# Designing a minibinder against hypoxanthine phosphoribosyltransferase

The target is hypoxanthine phosphoribosyltransferase from the Terrabacteria group.

Target sequence: MDSTHRLVPLFTSQQIASRISELAAEIKRDYHDRCPLMLGVLKGSFVFLADLVRQLDFPVELDFIRVASYGAGQETSGRVKLLSEPVAAVEGRHVLLVEDIVDSGITTDFINGWLKAKGTASVKLCALLDKPSRRRREVGVDYRGFVVPDRFVVGYGLDMDEKYRNLPGISVLNGE

Starting binder: MSKEDKEFIKDMVNIYKKEGTLSKEQLQLVVEIYYEDKLGKKSAKKYEKLFRKIIKKLGYKVPQ

Backbone model:
Amino acid sequence: MDSTHRLVPLFTSQQIASRISELAAEIKRDYHDRCPLMLGVLKGSFVFLADLVRQLDFPVELDFIRVASYGAGQETSGRVKLLSEPVAAVEGRHVLLVEDIVDSGITTDFINGWLKAKGTASVKLCALLDKPSRRRREVGVDYRGFVVPDRFVVGYGLDMDEKYRNLPGISVLNGE
Amino acid sequence: MSKEDKEFIKDMVNIYKKEGTLSKEQLQLVVEIYYEDKLGKKSAKKYEKLFRKIIKKLGYKVPQ
């Protein structure tokens, strides 16, 4: 065990499930008669999306979008490249974008622009976690799970170098 | 205290109202945010006492 990395539990799986139930009720009030396209931002959102849609007791459709940093891993570039489009056409759809975490807002801003250019009827954002201390682009978060302090978090789909995605809850990584 | 720190504390208050407790780490984060990282290690009971004082000072109703 590396003595420089420790996991400190922040949100349990039960706390996450309780919050998702509340978010689902909020989404139902706005979308029960819209048949929204629930659009998961891969890879990190896959756990959140799966648990969220199973709480939506009205018609929804499901698809995915995947993006990556542009320019051979240049993290400071802030550029985003679309790796995988949704299979379903988004034109005329009410889209609810589902993210695990919004921190810089760069990914969200890119996807919002792409969706609007495709002629969606509406786009809103559901984020399990919001870390506004790291914001670089102003984006609206319409359904927010929890605000996270300026700490690096993993679990429940969130990773460090593909590790920890499978943790049932969300933990702070020590030293982040 | 920043806007995001206040939102985090609000989320912790909401969890506390539902569950009647927070984990030691949740309590510690609220306390460290409010007192700007000066308290060192404390017991869970001490952190809960401080959490209750903080949320009262911030205007939240303190659960029984």

All structures and binding effects described here are computed, and none has been measured.

## The surface around target Leu10 and Gln15

The first mutant combines p.Glu25Val, p.Gln26Glu, p.Leu29Ala and p.Ile33Thr in binder helix 2, and is predicted to diminish binding. In the starting design, binder Glu25 rests on target Val8, while binder Gln26 hydrogen-bonds to target Gln15 and the Leu10 backbone. Glutamate lacks glutamine's donor group, which may matter, but the mutant has no reliable pose and no single swap can be blamed.

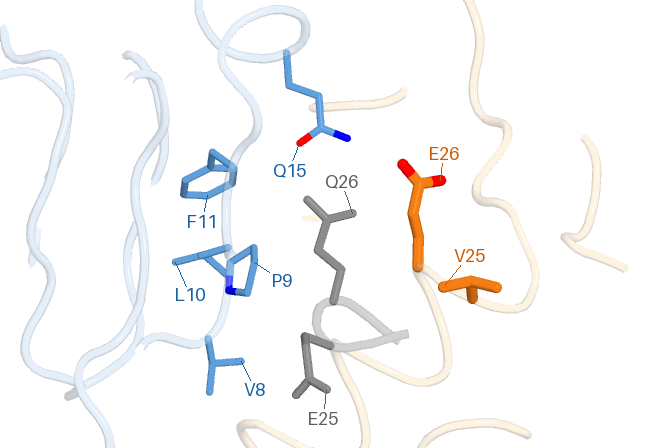
Swaps p.Gln26Glu and p.Glu25Val are overlaid on the earlier pose, with old side chains gray, new ones orange, and target residues, including Val8, Leu10 and Gln15, blue. Dashes in these pictures mark polar contacts in a single prediction; the discussion ignores those that don't recur across predictions.

With p.Ile15Tyr in helix 1, the design is expected to be a weaker binder. The isoleucine lies against target Phe11 and Gln15. A bulky phenol may not fit there, though the model cannot place this mutant firmly enough to tell.

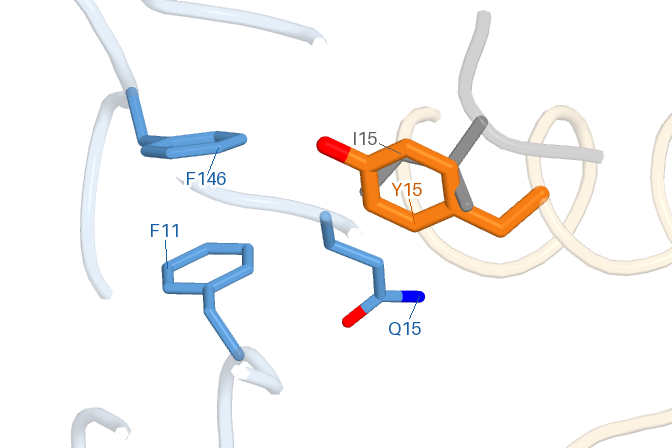
Swap p.Ile15Tyr is shown with target Phe11, Gln15 and Phe146.

Pairing p.Phe8Leu with p.Glu19Ser, both in helix 1, is disfavored by the calculation. Binder Phe8 sits against target Leu10 and Pro149, and binder Glu19 hydrogen-bonds to target Gln15. Both replacements are smaller and might fall short of these partners, but their positions are uncertain.

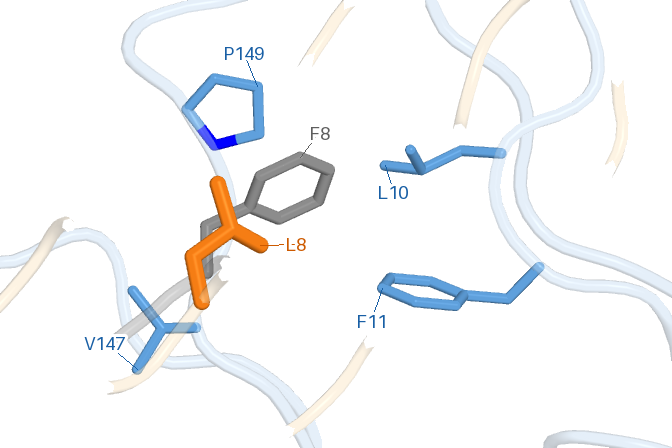
Swap p.Phe8Leu appears with target Leu10, Phe11, Val147 and Pro149.

On its own, p.Gln26Lys in helix 2 is expected to hurt. Glutamine's amide can both donate and accept hydrogen bonds, which suits target Gln15 and the Leu10 backbone. Lysine only donates and adds a charge, so it plausibly cannot stand in, although no dependable pose confirms this.

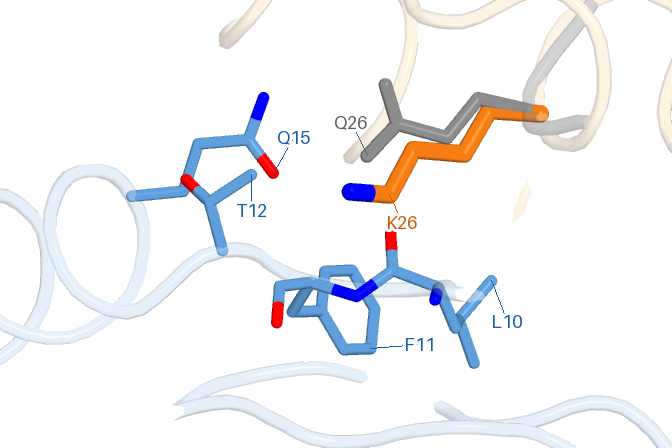
Swap p.Gln26Lys is laid onto the earlier pose beside target Leu10, Phe11, Thr12 and Gln15.

## Helix 1 and the region of target Pro132 and Val147

The mutant carrying p.Asp11Tyr and p.Glu19Met is less likely to bind, by the model. Binder Asp11 leans on target Phe146 and hydrogen-bonds to the Val147 backbone, while binder Glu19 engages target Gln15. Replacing both carboxylates with greasier groups may break these polar links, but the new arrangement is unresolved.

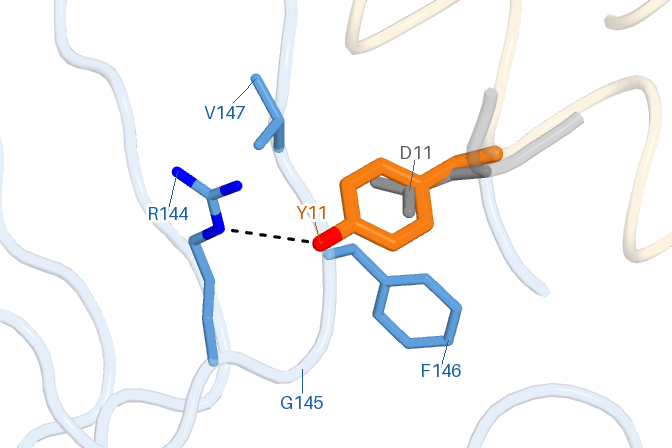
Swap p.Asp11Tyr is drawn with target Arg144, Gly145, Phe146 and Val147.

Together, p.Glu4Gln, p.Met12Leu and p.Ile15Glu in helix 1 and p.Ile33Met in helix 2 are predicted to diminish binding. Beforehand, binder Glu4 touches target Pro132, and binder Met12 and Ile15 cover target Phe11. A charge beside that ring could be costly, but the swaps are not separated and no trustworthy pose emerges. The starting design remains the running best.

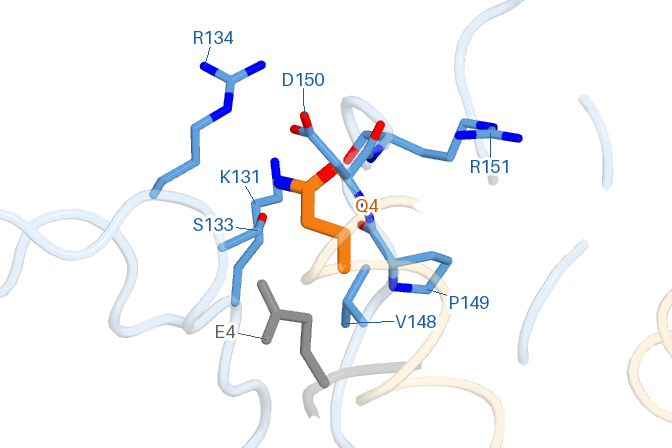
Swap p.Glu4Gln is superimposed on the earlier pose, with target residues including Lys131, Ser133, Val148 and Pro149.

## The binder's connecting loop and helix 2

The swap p.Ser23Thr, in the loop between helices 1 and 2, is predicted to boost binding greatly. Serine only grazes target Pro9, whereas threonine hydrogen-bonds to the backbone of target Leu10. Binder Glu25 also comes to rest on that leucine. Since serine has a hydroxyl too, threonine's added methyl may work by restricting the side chain or settling the loop. This mutant becomes the running best.

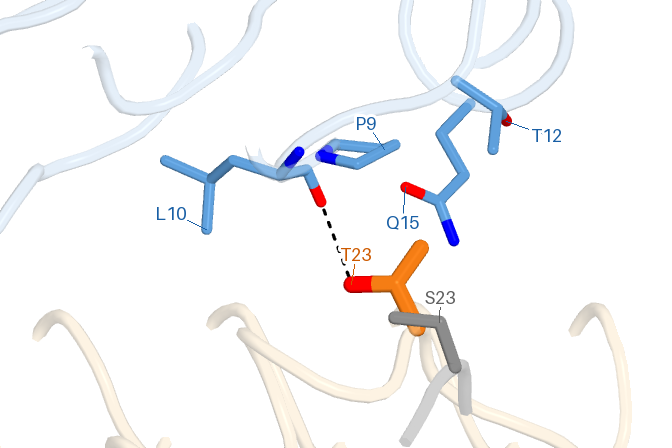
Swap p.Ser23Thr is shown with target Pro9, Leu10, Thr12 and Gln15.

Adding p.Ile33Val in helix 2 is disfavored by the calculation. The isoleucine has no lasting target contact, and valine merely brushes target Pro149 and Arg151. Elsewhere, binder Phe8 gains contact with target Leu10, but binder Thr23 loses its hydrogen bond, and binder Glu25 trades target Leu10 and Val172 for Pro9. In this background the gains apparently do not cover the losses, and the swap is dropped.

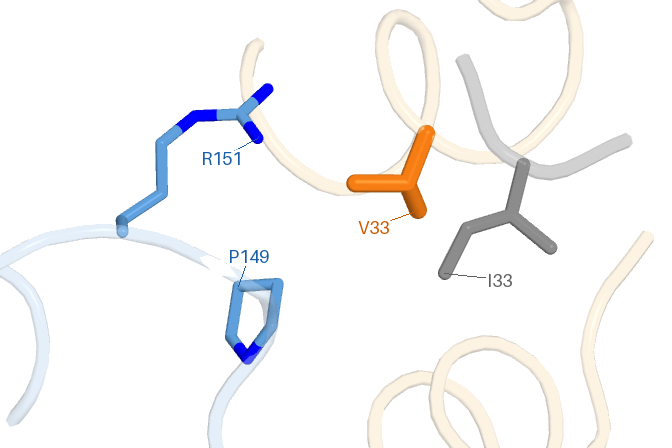
Swap p.Ile33Val appears with target Pro149 and Arg151.

A mutant with p.Lys18Glu and p.Glu19Leu in helix 1, plus p.Glu25Arg and p.Gln26Val in helix 2, is expected to be a far weaker binder. In the running best, binder Lys18 forms a salt bridge with target Glu22 and a hydrogen bond with target Ser18. Reversing its charge could turn attraction into repulsion. The side chains of binder Leu19 and Val26 also cannot hydrogen-bond to target Gln15 as their predecessors do. Without a credible pose, these remain competing explanations.

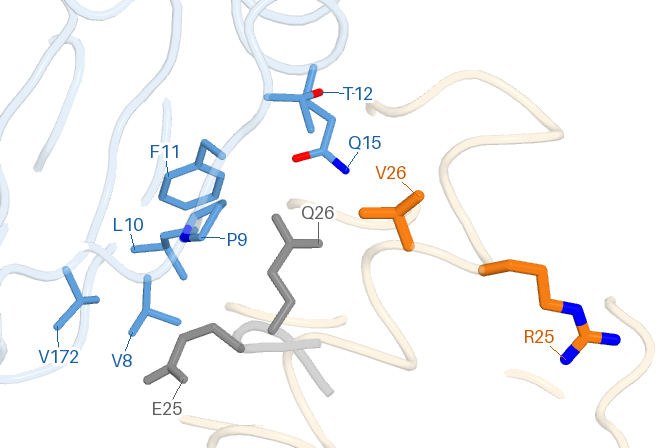
Swaps p.Glu25Arg and p.Gln26Val are overlaid on the earlier pose, with target residues including Val8, Leu10, Gln15 and Val172.

## Along the target loop from Arg144 to Arg151

The combination of p.Glu4Ala, p.Glu7Leu and p.Asp11Gln in helix 1 with p.Leu29Ile in helix 2 is expected to help. Binder Leu7 gives up glutamate's salt bridge to target Arg144, but lies against that arginine and target Val147. Binder Gln11 keeps aspartate's contacts with target Phe146 and the Val147 backbone, and adds a hydrogen bond to the Gly145 backbone. A longer amide that both donates and accepts seems well suited to exposed main chain.

Binder Ala4 only skims target Pro132 and Val147, and binder Ile29 meets target Pro149 as leucine does. Binder Glu25 gains a salt bridge to target Arg151, while binder Met12 and Ile15 lose contact with target Phe11, and Ile15 also with target Phe146. The credit cannot be divided here, and all four swaps enter the running best.

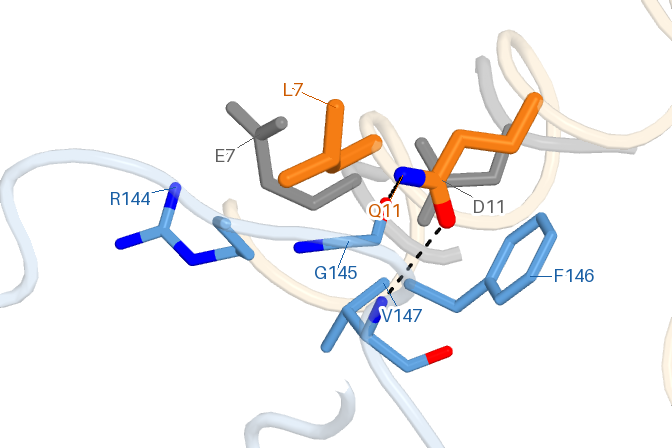
Swaps p.Asp11Gln and p.Glu7Leu are drawn with target Arg144, Gly145, Phe146 and Val147.

Near the start of helix 1, p.Ala4Val leaves predicted binding about the same. Valine sits more fully on target Pro132 than alanine does, binder Gln11 gains packing against target Val147, and binder Ile15 returns to target Phe11. The added contact brings no evident benefit, so the running best keeps alanine.

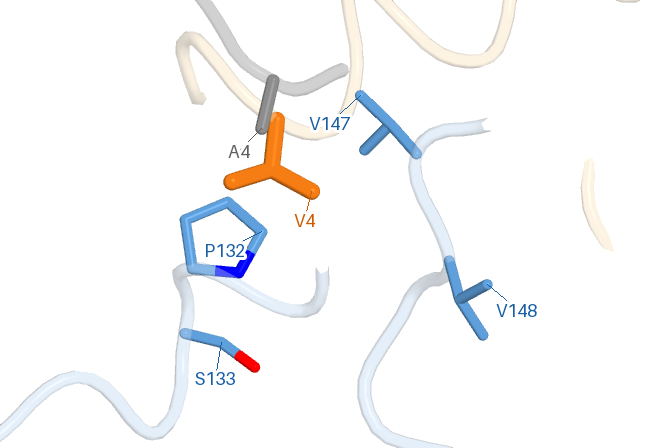
Swap p.Ala4Val is shown with target Pro132, Ser133, Val147 and Val148.

Made on the present running best, p.Ile33Val is favored by the calculation. Valine now settles against target Pro149, where isoleucine makes no stable contact. Binder Phe8 gains target Leu10 and Val148, and binder Ala4 gains target Ser133. In exchange, binder Ile15 leaves target Gln15, and the hydrogen bonds from binder Gln11 to target Gly145 and from binder Thr23 to target Leu10 disappear.

The swap is carried forward. Its opposite outcomes show that the surrounding sequence matters. Perhaps binder Ile29, one helical turn away, lets valine seat properly, although the helix 1 swaps could also be responsible.

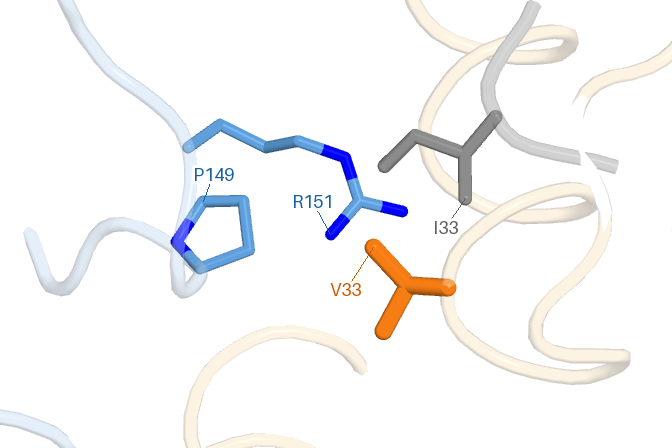
Swap p.Ile33Val appears beside target Pro149 and Arg151, with the old binder laid onto the new pose.

With p.Gln11Ile in helix 1, the design is far less likely to bind, by the model. The glutamine lies across target Phe146 and Val147 and hydrogen-bonds to the Val147 backbone. Isoleucine's side chain cannot make that bond, and the mutant finds no convincing pose. Since aspartate and glutamine both make it, a polar group of suitable reach is probably what this position needs.

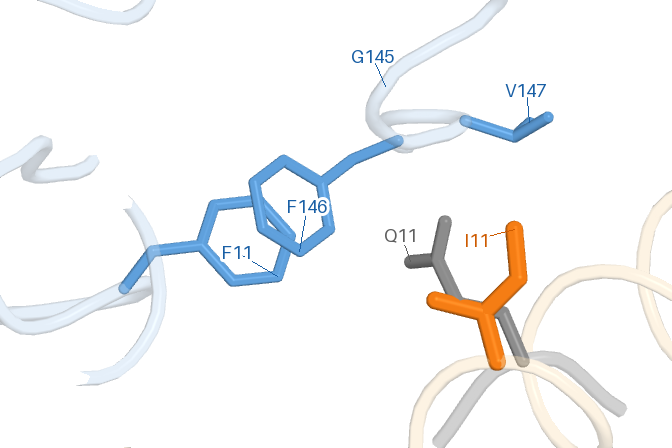
Swap p.Gln11Ile is drawn with target Phe11, Gly145, Phe146 and Val147.

Restoring the original helix 2 residues through p.Ile29Leu and p.Val33Ile is predicted to diminish binding sharply. In the running best, binder Ile29 nestles among target Val8, Leu10 and Val172, whereas leucine contacts target Pro149 and Arg151 instead. Binder Ile33 loses valine's hold on that proline, and binder Met12 parts from target Phe11. The drop is larger than the earlier gain from p.Ile33Val alone, suggesting that isoleucine at position 29 contributes too. Binder Ile29 and Val33 both stay.

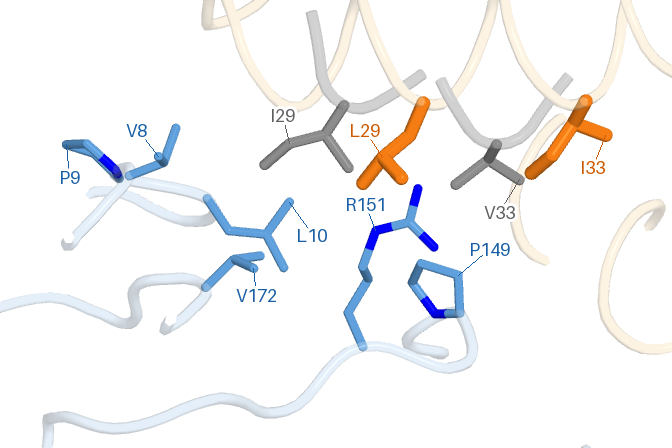
Swaps p.Ile29Leu and p.Val33Ile are shown with target Val8, Pro9, Leu10, Pro149, Arg151 and Val172.

## The rim of the interface and beyond

The mutant with p.Ser2Lys near the amino terminus and p.Lys46Glu in helix 3 is expected to be a stronger binder. Neither position touches the target consistently before or after, so the contacts do not explain the result. Both swaps join the running best.

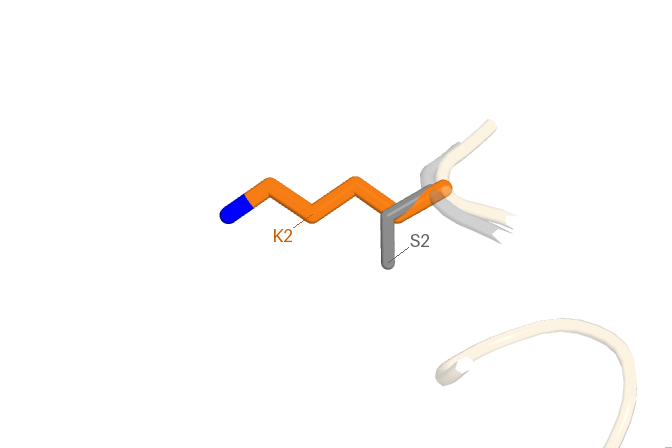
Swap p.Ser2Lys is shown with no target residue near enough to draw.

Combining p.Glu32Asp in helix 2 with p.Leu39Pro in the following loop is expected to hurt. Either acid at binder position 32 only grazes target Arg151, and position 39 stays out of steady contact. Binder Asp37 even gains a salt bridge to target Arg151. The cost may lie within the binder, since aspartate suits helices less than glutamate and proline constrains the backbone. Neither swap is kept.

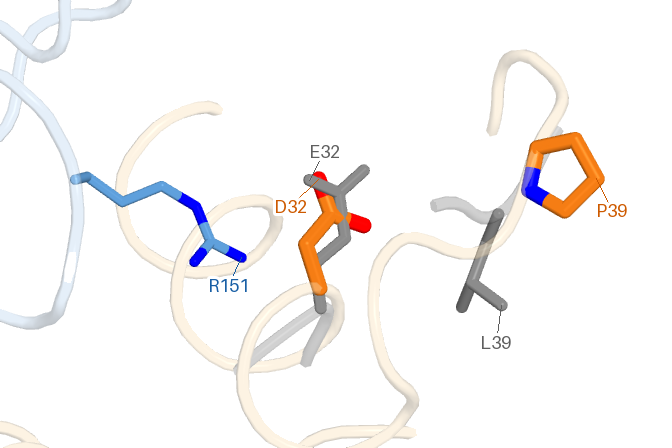
Swaps p.Glu32Asp and p.Leu39Pro appear with target Arg151.

The loop swap p.Lys42Glu makes essentially no difference to predicted binding. Neither side chain has a lasting partner on the target, which fits a tolerated charge reversal. The running best is unchanged.

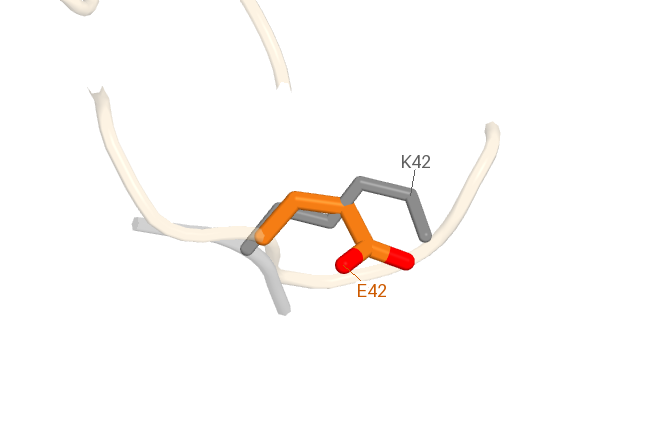
Swap p.Lys42Glu is drawn without target residues, as none lies close enough.

## The interface as a whole

The best design overall carries p.Ser2Lys, p.Glu4Ala, p.Glu7Leu, p.Asp11Gln, p.Ser23Thr, p.Leu29Ile, p.Ile33Val and p.Lys46Glu. It is expected to be a far stronger binder than the starting design, and its interface is modelled with confidence.

Final binder: MKKADKLFIKQMVNIYKKEGTLTKEQLQIVVEVYYEDKLGKKSAKEYEKLFRKIIKKLGYKVPQ

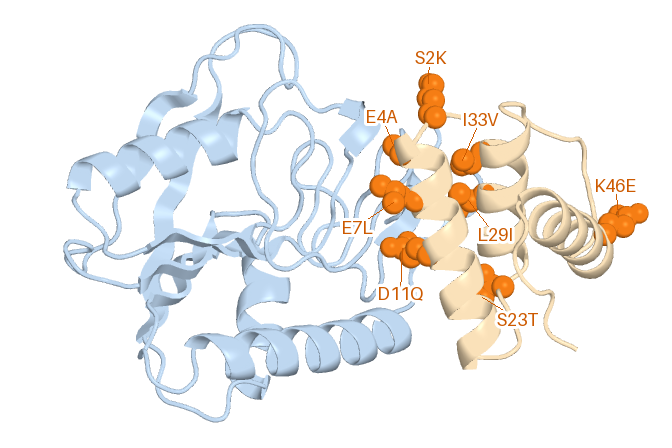
The whole final complex shows the target in pale blue and the binder in pale orange, with side chains that differ from the start as orange spheres.

The predictions favor a binder that covers this target's nonpolar surface with closely fitted side chains. On binder helix 1, aromatic Phe8 spans target Leu10, Val147, Val148 and Pro149, flanked by binder Leu7 on target Val147 and binder Met12 on target Phe11. Alanine or valine serves at position 4, opposite target Pro132. On helix 2, the calculation prefers a beta-branched pair, with binder Ile29 on target Val8 and Leu10, and binder Val33 on target Pro149.

Around this patch, the predictions favor polar partners. Binder Gln11 and Gln26 offer amides to the backbones of target Val147 and Leu10, respectively. Binder Glu19 and Gln26 hydrogen-bond to target Gln15, and binder Lys18 pairs with target Glu22. Threonine is strongly preferred over serine at binder position 23, although its hydrogen bond does not persist in every improved design.

The single swaps to avoid, by the model, are isoleucine at binder position 11, tyrosine at 15 and lysine at 26. Combinations that strip the polar contacts or reverse the charge at 18 are also disfavored, as is aspartate at 32 together with proline at 39. Valine at 33 is favored only after other interface positions have changed, so packing choices are best judged together.